# A nanobody against an ArsR family transcriptional regulator

The target is an ArsR family transcriptional regulator from Omnitrophica bacterium.

Target sequence: MVDTLSLTKSKIRRALLRLFFANPSQKYYLRELERKLGYSAGNIRRELLRLKEDELFTTQKTANLLYYSLNSSHPLFEELKSIVSKTTQDDRSLKKALSSVLLKKHG

Starting nanobody, numbered sequentially rather than by an antibody scheme: QVQLQESGGGLVQAGGSLRLSCKASGIIIEFFSTTWYRQAPGKERELVALIRAFGRTKTVDSVKGRFTISRDNVQNTVYLEMNNLKPEDTAVYYCNARAFLLSVQYWGQGTQVTVSS

Modelled complex:
């Protein structure tokens, strides 16, 4: 079957989701995230921009720093928060739960 | 399976209007970022307009004020309203739905738009 890219193949994406959904009102700038997560700033930035394209994250400039935060107005915010908290160690279950939210059910 | 079906293309005189539709099945289009691209013969495919899951839209400068992207969540369809069409708008128009969270994207087969002078 189709070998598509998935959330489970990106350690950085998973780390970002877990950090931000554990602290949903917090904002972070890139160097802060690099120190907290241990991945390179460039790779973190790439994933943040992709997730911003999904409207899951927003940015705000304050005092010459660009901060990233969750978009709590996202229609799926509460569903994603629940999924991330329930699938901490099981990437397959995370992918399955995320897919079920985005795909149309037939029953 | 997942399908995006474009429709609404055709032949139109310069100054005219068309409305393209991208009807989705197998996904909930509201939760995807949907982009219209176009590709003229011998040219690279280019982004024309997009609508994000949250409903925010963007159009490129060359079509700003003439093209409008919108979404009907009940019909699971994204539209591209094209007004004041010009010969340079002639291209095959493609619909793309993407969710980076799942690392997925889907393409339609395209619909031809031809604008005669």
């Amino acid at each position: 079957m189709v070998d598509t890219l998935s959330l489970t193949k990106s350690k950085i994406r998973r780390a970002l989701l877990r950090l931000f959904f554990a602290n949903p009102s917090q904002k972070y700038y890139l160097r802060e995230l690099e120190r907290k997560l241990g991945y390179s700033a460039g790779n973190i930035r790439r994933e943040l921009l992709r997730l911003k394209e999904d409207e899951l994250f927003t940015t705000q400039k304050t005092a010459n720093l660009l901060y990233y935060s969750l978009n709590s107005s996202h229609p799926l915010f509460e569903e994603l928060k629940s999924i991330v908290s329930k699938t901490t160690q099981d990437d397959r279950s995370l992918k399955k739960a995320l897919s079920s939210v985005l795909l149309k059910k037939h029953g | 399976q997942v399908q995006l079906q474009e429709s609404g293309g055709g032949l139109v005189q310069a100054g005219g209007s068309l409305r393209l539709s991208c009807k989705a099945s197998g996904i909930i289009i509201e939760f995807f970022s949907t982009t219209w691209y176009r590709q003229a013969p011998g040219k690279e495919r280019e982004l024309v307009a997009l609508i994000r899951a949250f409903g925010r839209t963007k159009t490129v400068d060359s079509v700003k004020g003439r093209f409008t992207i919108s979404r009907d969540n009940v019909q699971n369809t994204v539209y591209l309203e094209m007004n004041n069409l010009k010969p340079e708008d002639t291209a095959v128009y493609y619909c793309n739905a993407r969710a980076f969270l799942l690392s997925v994207q889907y393409w339609g087969q395209g619909t031809q738009v031809t604008v005669s002078s």

All structures and binding outcomes described here are computed, not measured.

## 1. F54V

In the starting design, binder F54 in CDR2 rests against target E55 and P75. After F54V, predicted affinity for the target is improved, and the change is carried forward.

The valine touches target E55 and H74, while binder E30, F31 and A53 now reach target P75. Binder I28, R52 and L101 give up some packing elsewhere. Removing the bulky ring probably lets neighboring residues settle around the target's proline.

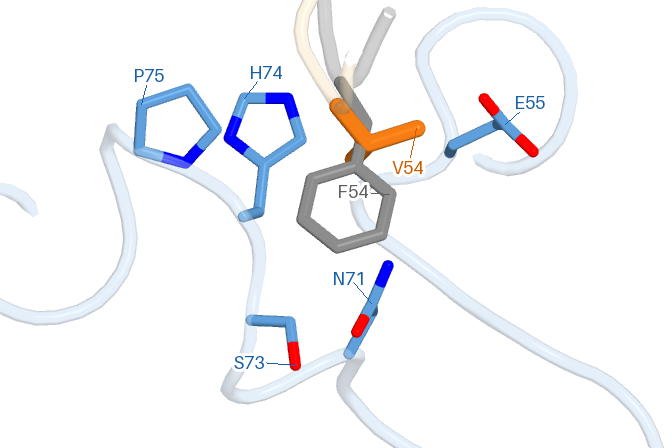
F54V, with the old side chain in gray, the new one in orange, and target residues including E55, H74 and P75 in blue. Only one of the repeated predictions is pictured each time, with dashes for its possible hydrogen bonds; a bond that most other predictions lack is treated as absent in the text.

## 2. F31Y

Binder F31 in CDR1 lies against target P75, L76 and L102. In predicted binding, F31Y makes the binder superior to the best design so far, and the change is kept.

The tyrosine retains these nonpolar contacts and adds a hydrogen bond to target E79. The likely advantage is that its hydroxyl finds an acidic partner while the ring continues to cover the hydrophobic patch.

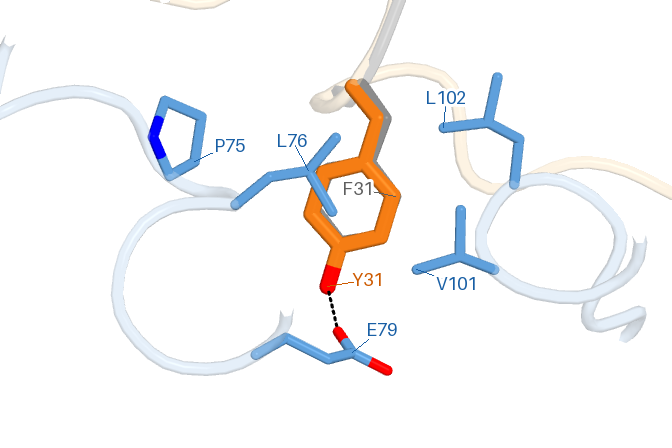
F31Y beside target P75, L76, E79 and L102.

## 3. L102N

Binder L102 in CDR3 nestles against target L98, S99 and L102. With L102N, the binder's modelled hold on the target loosens greatly, so the leucine stays.

The asparagine finds no lasting contact and the binder shifts position. Binder F100 moves from target R13 and R50 toward L7 and L56. A polar amide seems a poor substitute for a leucine that anchors the loop on a largely nonpolar surface.

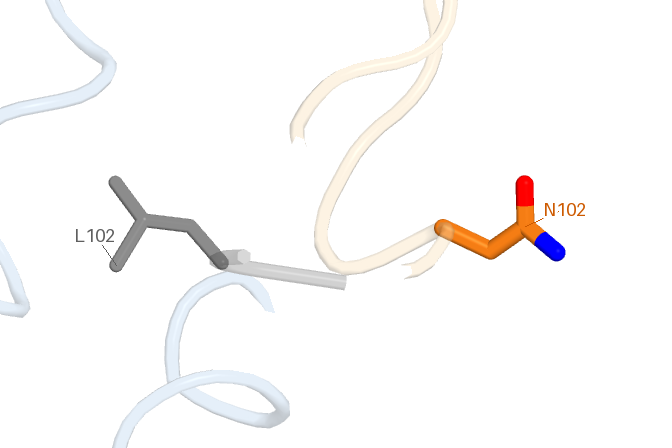
L102N, with the previous binder superimposed on the new pose.

## 4. A99G

Binder A99 in CDR3 only grazes target D54 and L102. With A99G, predicted binding moves sharply downward, and the change is dropped.

The glycine still brushes target L102, but neighboring binder F100 loses its packing against target E53 and its backbone hydrogen bond to D54. Glycine allows more backbone freedom, so the alanine may matter chiefly for holding CDR3 in shape.

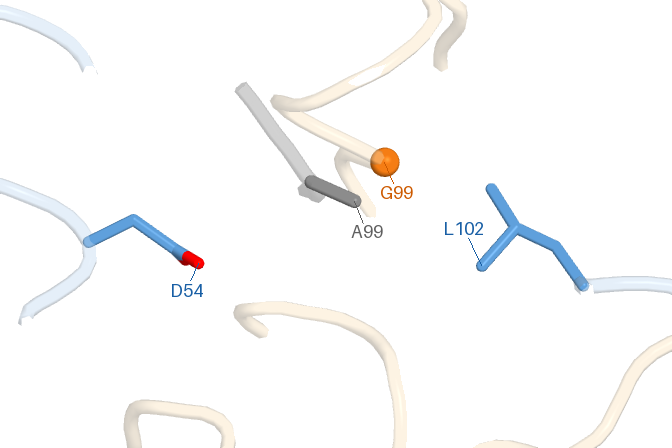
A99G near target D54 and L102.

## 5. L102E

This design places glutamate at binder position 102, where leucine meets target L98, S99 and L102. Where L102E is made, the binder's computed affinity slips, and leucine is retained.

The glutamate touches only target L102. As with asparagine, the probable cost is lost hydrophobic packing, and a carboxylate is also expensive to withdraw from water.

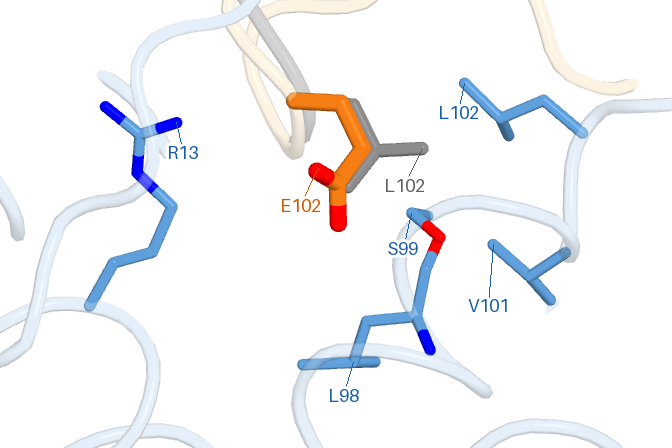
L102E among target R13, L98, S99 and L102.

## 6. F32W

Binder F32 in CDR1 leans on target L102. For the F32W variant, predicted affinity declines, and the change is set aside.

The tryptophan touches target L102 and L103 and forms a hydrogen bond to the backbone of that same L102. These added contacts do not explain the decline, though the larger ring may be harder to accommodate.

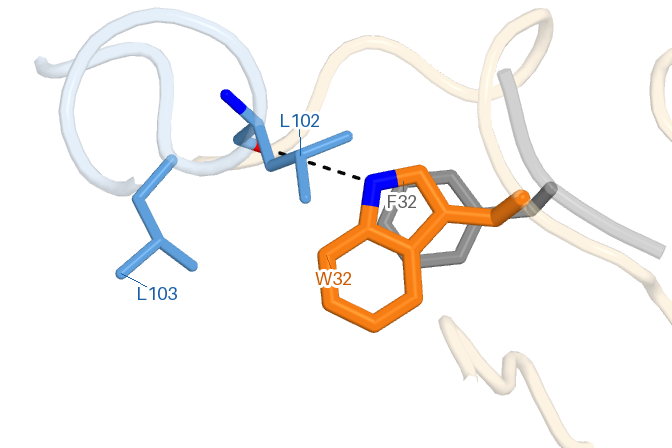
F32W beside target L102 and L103.

## 7. L101I

In the best design so far, binder L101 in CDR3 sits against target L17 and L80, and its backbone forms hydrogen bonds to target R13 and D54. After L101I, expected affinity is reduced, so leucine remains.

The isoleucine keeps both nonpolar partners and adds target L51, but the bond to D54 disappears. Branching close to the main chain may disturb the geometry that this bond needs.

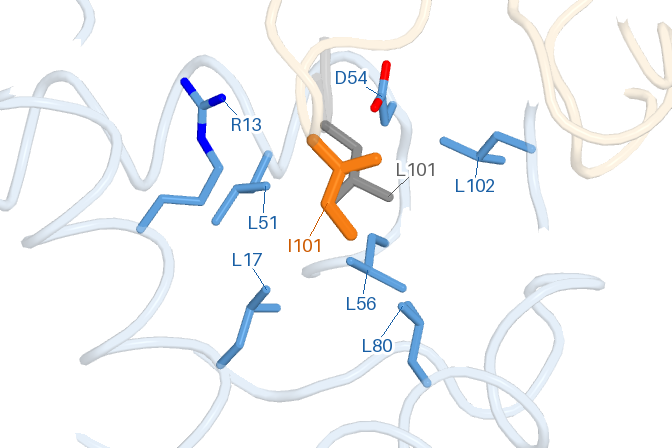
L101I among target R13, L17, L51, D54 and L80.

## 8. R52Y

Binder R52 in CDR2 forms a salt bridge with target E53, hydrogen-bonds to its backbone and touches target E55. In predicted binding, R52Y leaves the binder on par with the best design so far, and the change is not adopted.

The tyrosine keeps only the contact with E55. The arginine's polar bonds therefore seem to bring little net benefit, perhaps because water competes for them.

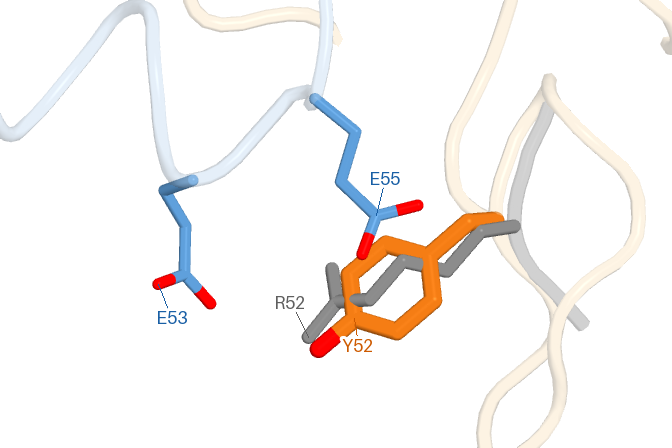
R52Y beside target E53 and E55.

## 9. S103G

Binder S103 in CDR3 makes a hydrogen bond to target R13. With S103G, the computed hold on the target loosens, and serine stays.

The glycine has no persistent partner on the target. The missing hydrogen bond is the simplest explanation, although a more flexible loop could contribute.

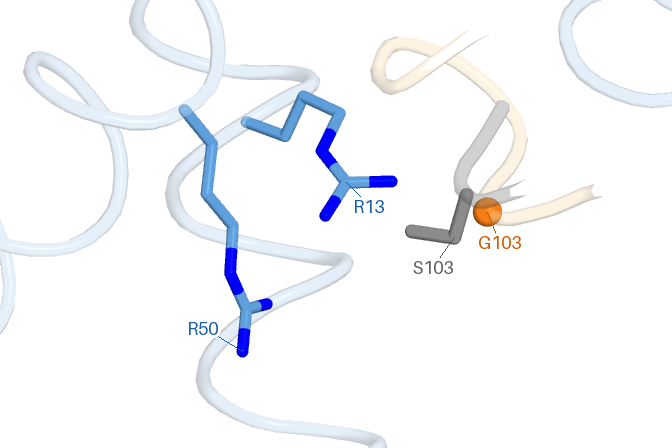
S103G near target R13 and R50.

## 10. L101Y

Here tyrosine replaces binder L101, whose side chain meets target L17 and L80 and whose backbone bonds to target R13 and D54. The predicted direction of binding with L101Y is downward, and the change is discarded.

Both backbone bonds survive, but the ring lies against target L51, D54, L56 and L76 instead. It is probably too large for the space that leucine occupies.

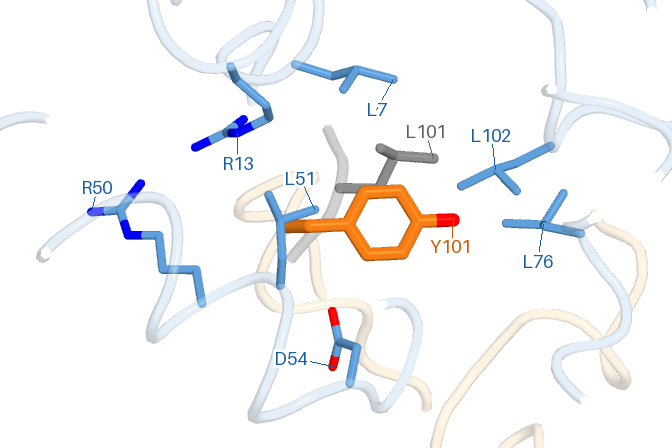
L101Y among target R13, L51, D54 and L76.

## 11. Y106F

Binder Y106 in CDR3 makes only glancing contact with target L103. Where Y106F is made, modelled affinity slips, so tyrosine is retained.

The phenylalanine does not engage the target consistently. So faint a contact hardly accounts for the result, and the hydroxyl may instead help organize the binder itself.

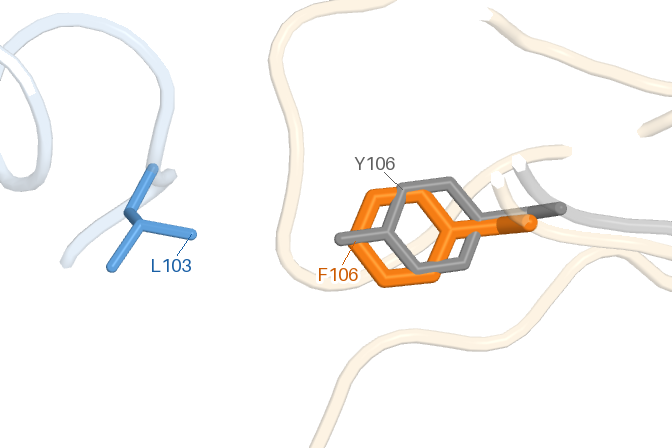
Y106F near target L103.

## 12. R56H

Binder R56 in CDR2 forms a salt bridge with target E55. For the R56H variant, predicted affinity holds steady, and the best design so far keeps its arginine.

The histidine makes a hydrogen bond to the same glutamate. A polar partner appears to be enough here, even without a full positive charge.

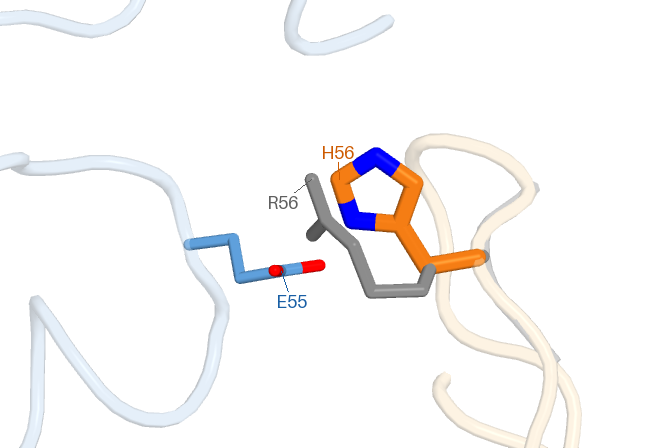
R56H beside target E55.

## 13. I27W

Binder I27 in CDR1 lightly brushes target L102, L103 and K104. After I27W, computed affinity is greatly reduced, and the change is rejected.

The tryptophan makes similarly faint contact with target L102, K104 and H106, which leaves the large loss unexplained. One possibility is that its bulk interferes with the way CDR1 lies along the target's C-terminal segment.

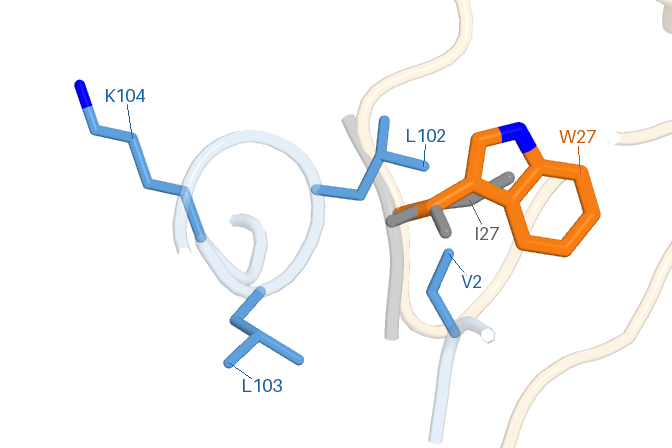
I27W near target V2, L102, L103 and K104.

## 14. I28L

Binder I28 in CDR1 touches target K104 and shares a main-chain hydrogen bond with target L102. In expected binding, I28L makes the binder inferior to the best design so far, so isoleucine stays.

The leucine still touches K104 but lacks the hydrogen bond. Binder E30 and Y31 lose contact with target P75 and L102, respectively, and CDR3 packing rearranges. Isoleucine's shape plausibly holds CDR1 in register with the target backbone.

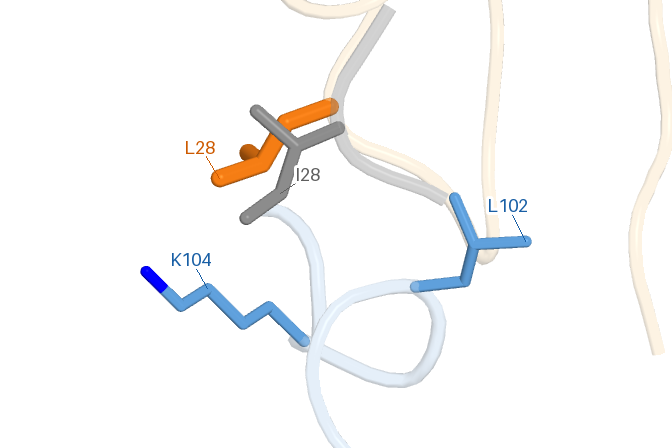
I28L beside target L102 and K104.

## 15. S103K

Lysine replaces binder S103, a hydrogen-bond partner of target R13. With S103K, the binder's hold is predicted to loosen, and the change is not kept.

The lysine lies against target R50 and near K9, both positively charged, and binder F100 loses its backbone bond to target R13. Charge repulsion probably adds to the cost of removing the serine hydroxyl.

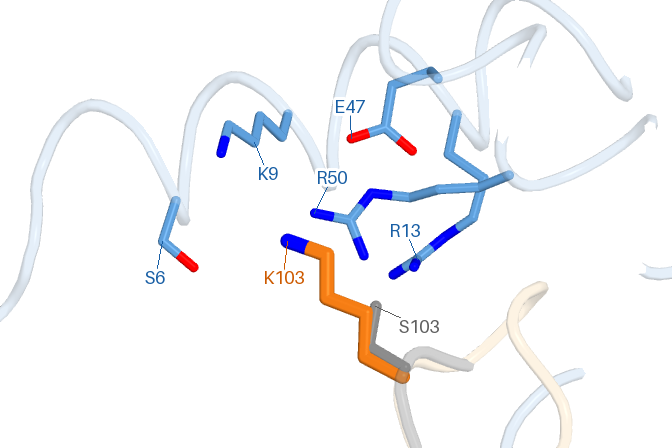
S103K among target K9, R13, E47 and R50.

## 16. L101S

This design puts serine in place of binder L101, which contacts target L17 and L80 and bonds through its backbone to target R13 and D54. With L101S, modelled binding heads steeply downward, and leucine is retained.

The serine keeps the backbone bonds, adds a hydrogen bond to target D54 and touches R50 and L51, but reaches neither L17 nor L80. Binder F100 also loses contacts. An extra polar bond apparently cannot replace hydrophobic burial, which fits the smaller losses with isoleucine and tyrosine.

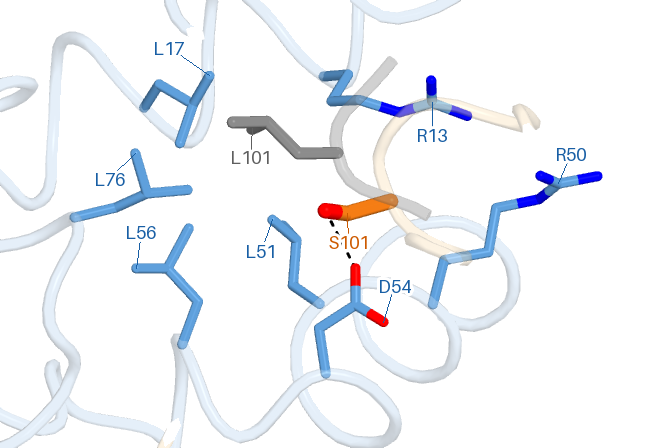
L101S among target R13, L17, R50, L51 and D54.

## 17. F100N

Binder F100 in CDR3 lies against target R50, E53 and D54, with backbone hydrogen bonds to target R13 and D54. Where F100N is made, predicted affinity climbs, and the change is kept.

The asparagine preserves those backbone bonds and adds hydrogen bonds to target E53, D54 and the backbone of R50. Binder R52 loses its salt bridge to target E53, and binder L101 its backbone bond to target D54. Even so, a small amide seems to suit this charged patch better than a nonpolar ring.

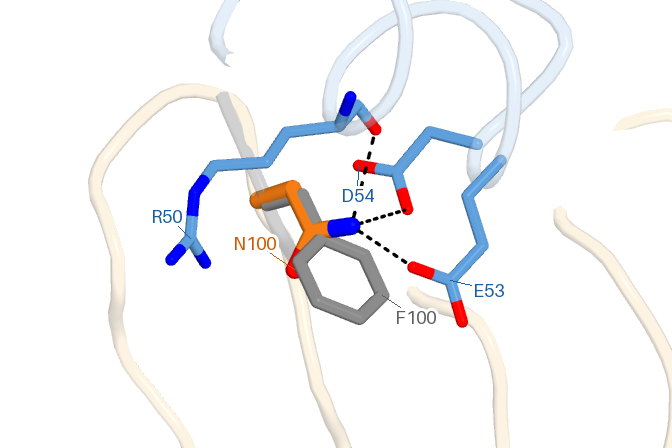
F100N beside target R50, E53 and D54.

## The final design

The best design overall carries F31Y/F54V/F100N and is predicted to bind far better than the starting nanobody, with a confidently modelled interface.

Final sequence: QVQLQESGGGLVQAGGSLRLSCKASGIIIEYFSTTWYRQAPGKERELVALIRAVGRTKTVDSVKGRFTISRDNVQNTVYLEMNNLKPEDTAVYYCNARANLLSVQYWGQGTQVTVSS

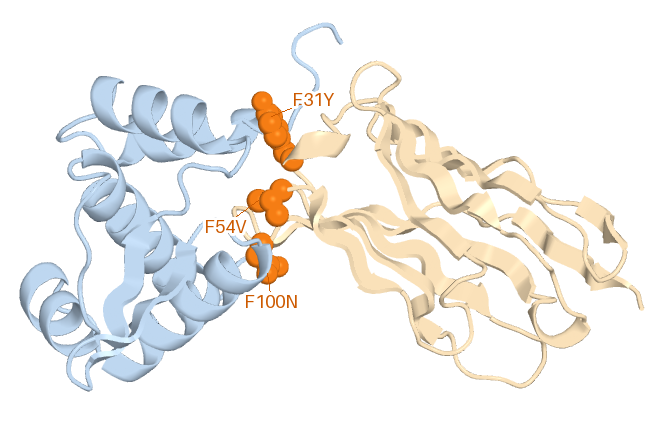
The final complex, with the target in pale blue, the binder in pale orange and the side chains changed by F31Y/F54V/F100N as orange spheres.

## What this target wants from a binder

The predictions favor a CDR3 that matches the target's chemistry residue by residue. Binder L101 and L102 serve as hydrophobic anchors, the first against target L17 and L80, the second against target L98, S99 and L102. Small polar residues flank them: binder N100 for target R50, E53 and D54, and binder S103 for target R13. Alanine is preferred to glycine at binder position 99.

In CDR1, the predictions favor isoleucines at 27 and 28, with the latter bonded to the target backbone, and the rings of Y31 and F32 against target L102. Binder Y31 also covers target P75 and L76, although its bond to E79 is not evident in the final model. In CDR2, valine is preferred to phenylalanine at 54, beside target H74, while R52Y and R56H are each tolerated.

The changes to avoid, by these predictions, are polar or reshaped side chains at the leucine anchors, glycine at binder 99 or 103, positive charge at 103, and tryptophan at 27 or 32. Binder I27, A99 and Y106 also deserve caution: they scarcely touch the target, yet the change tried at each weakens predicted binding.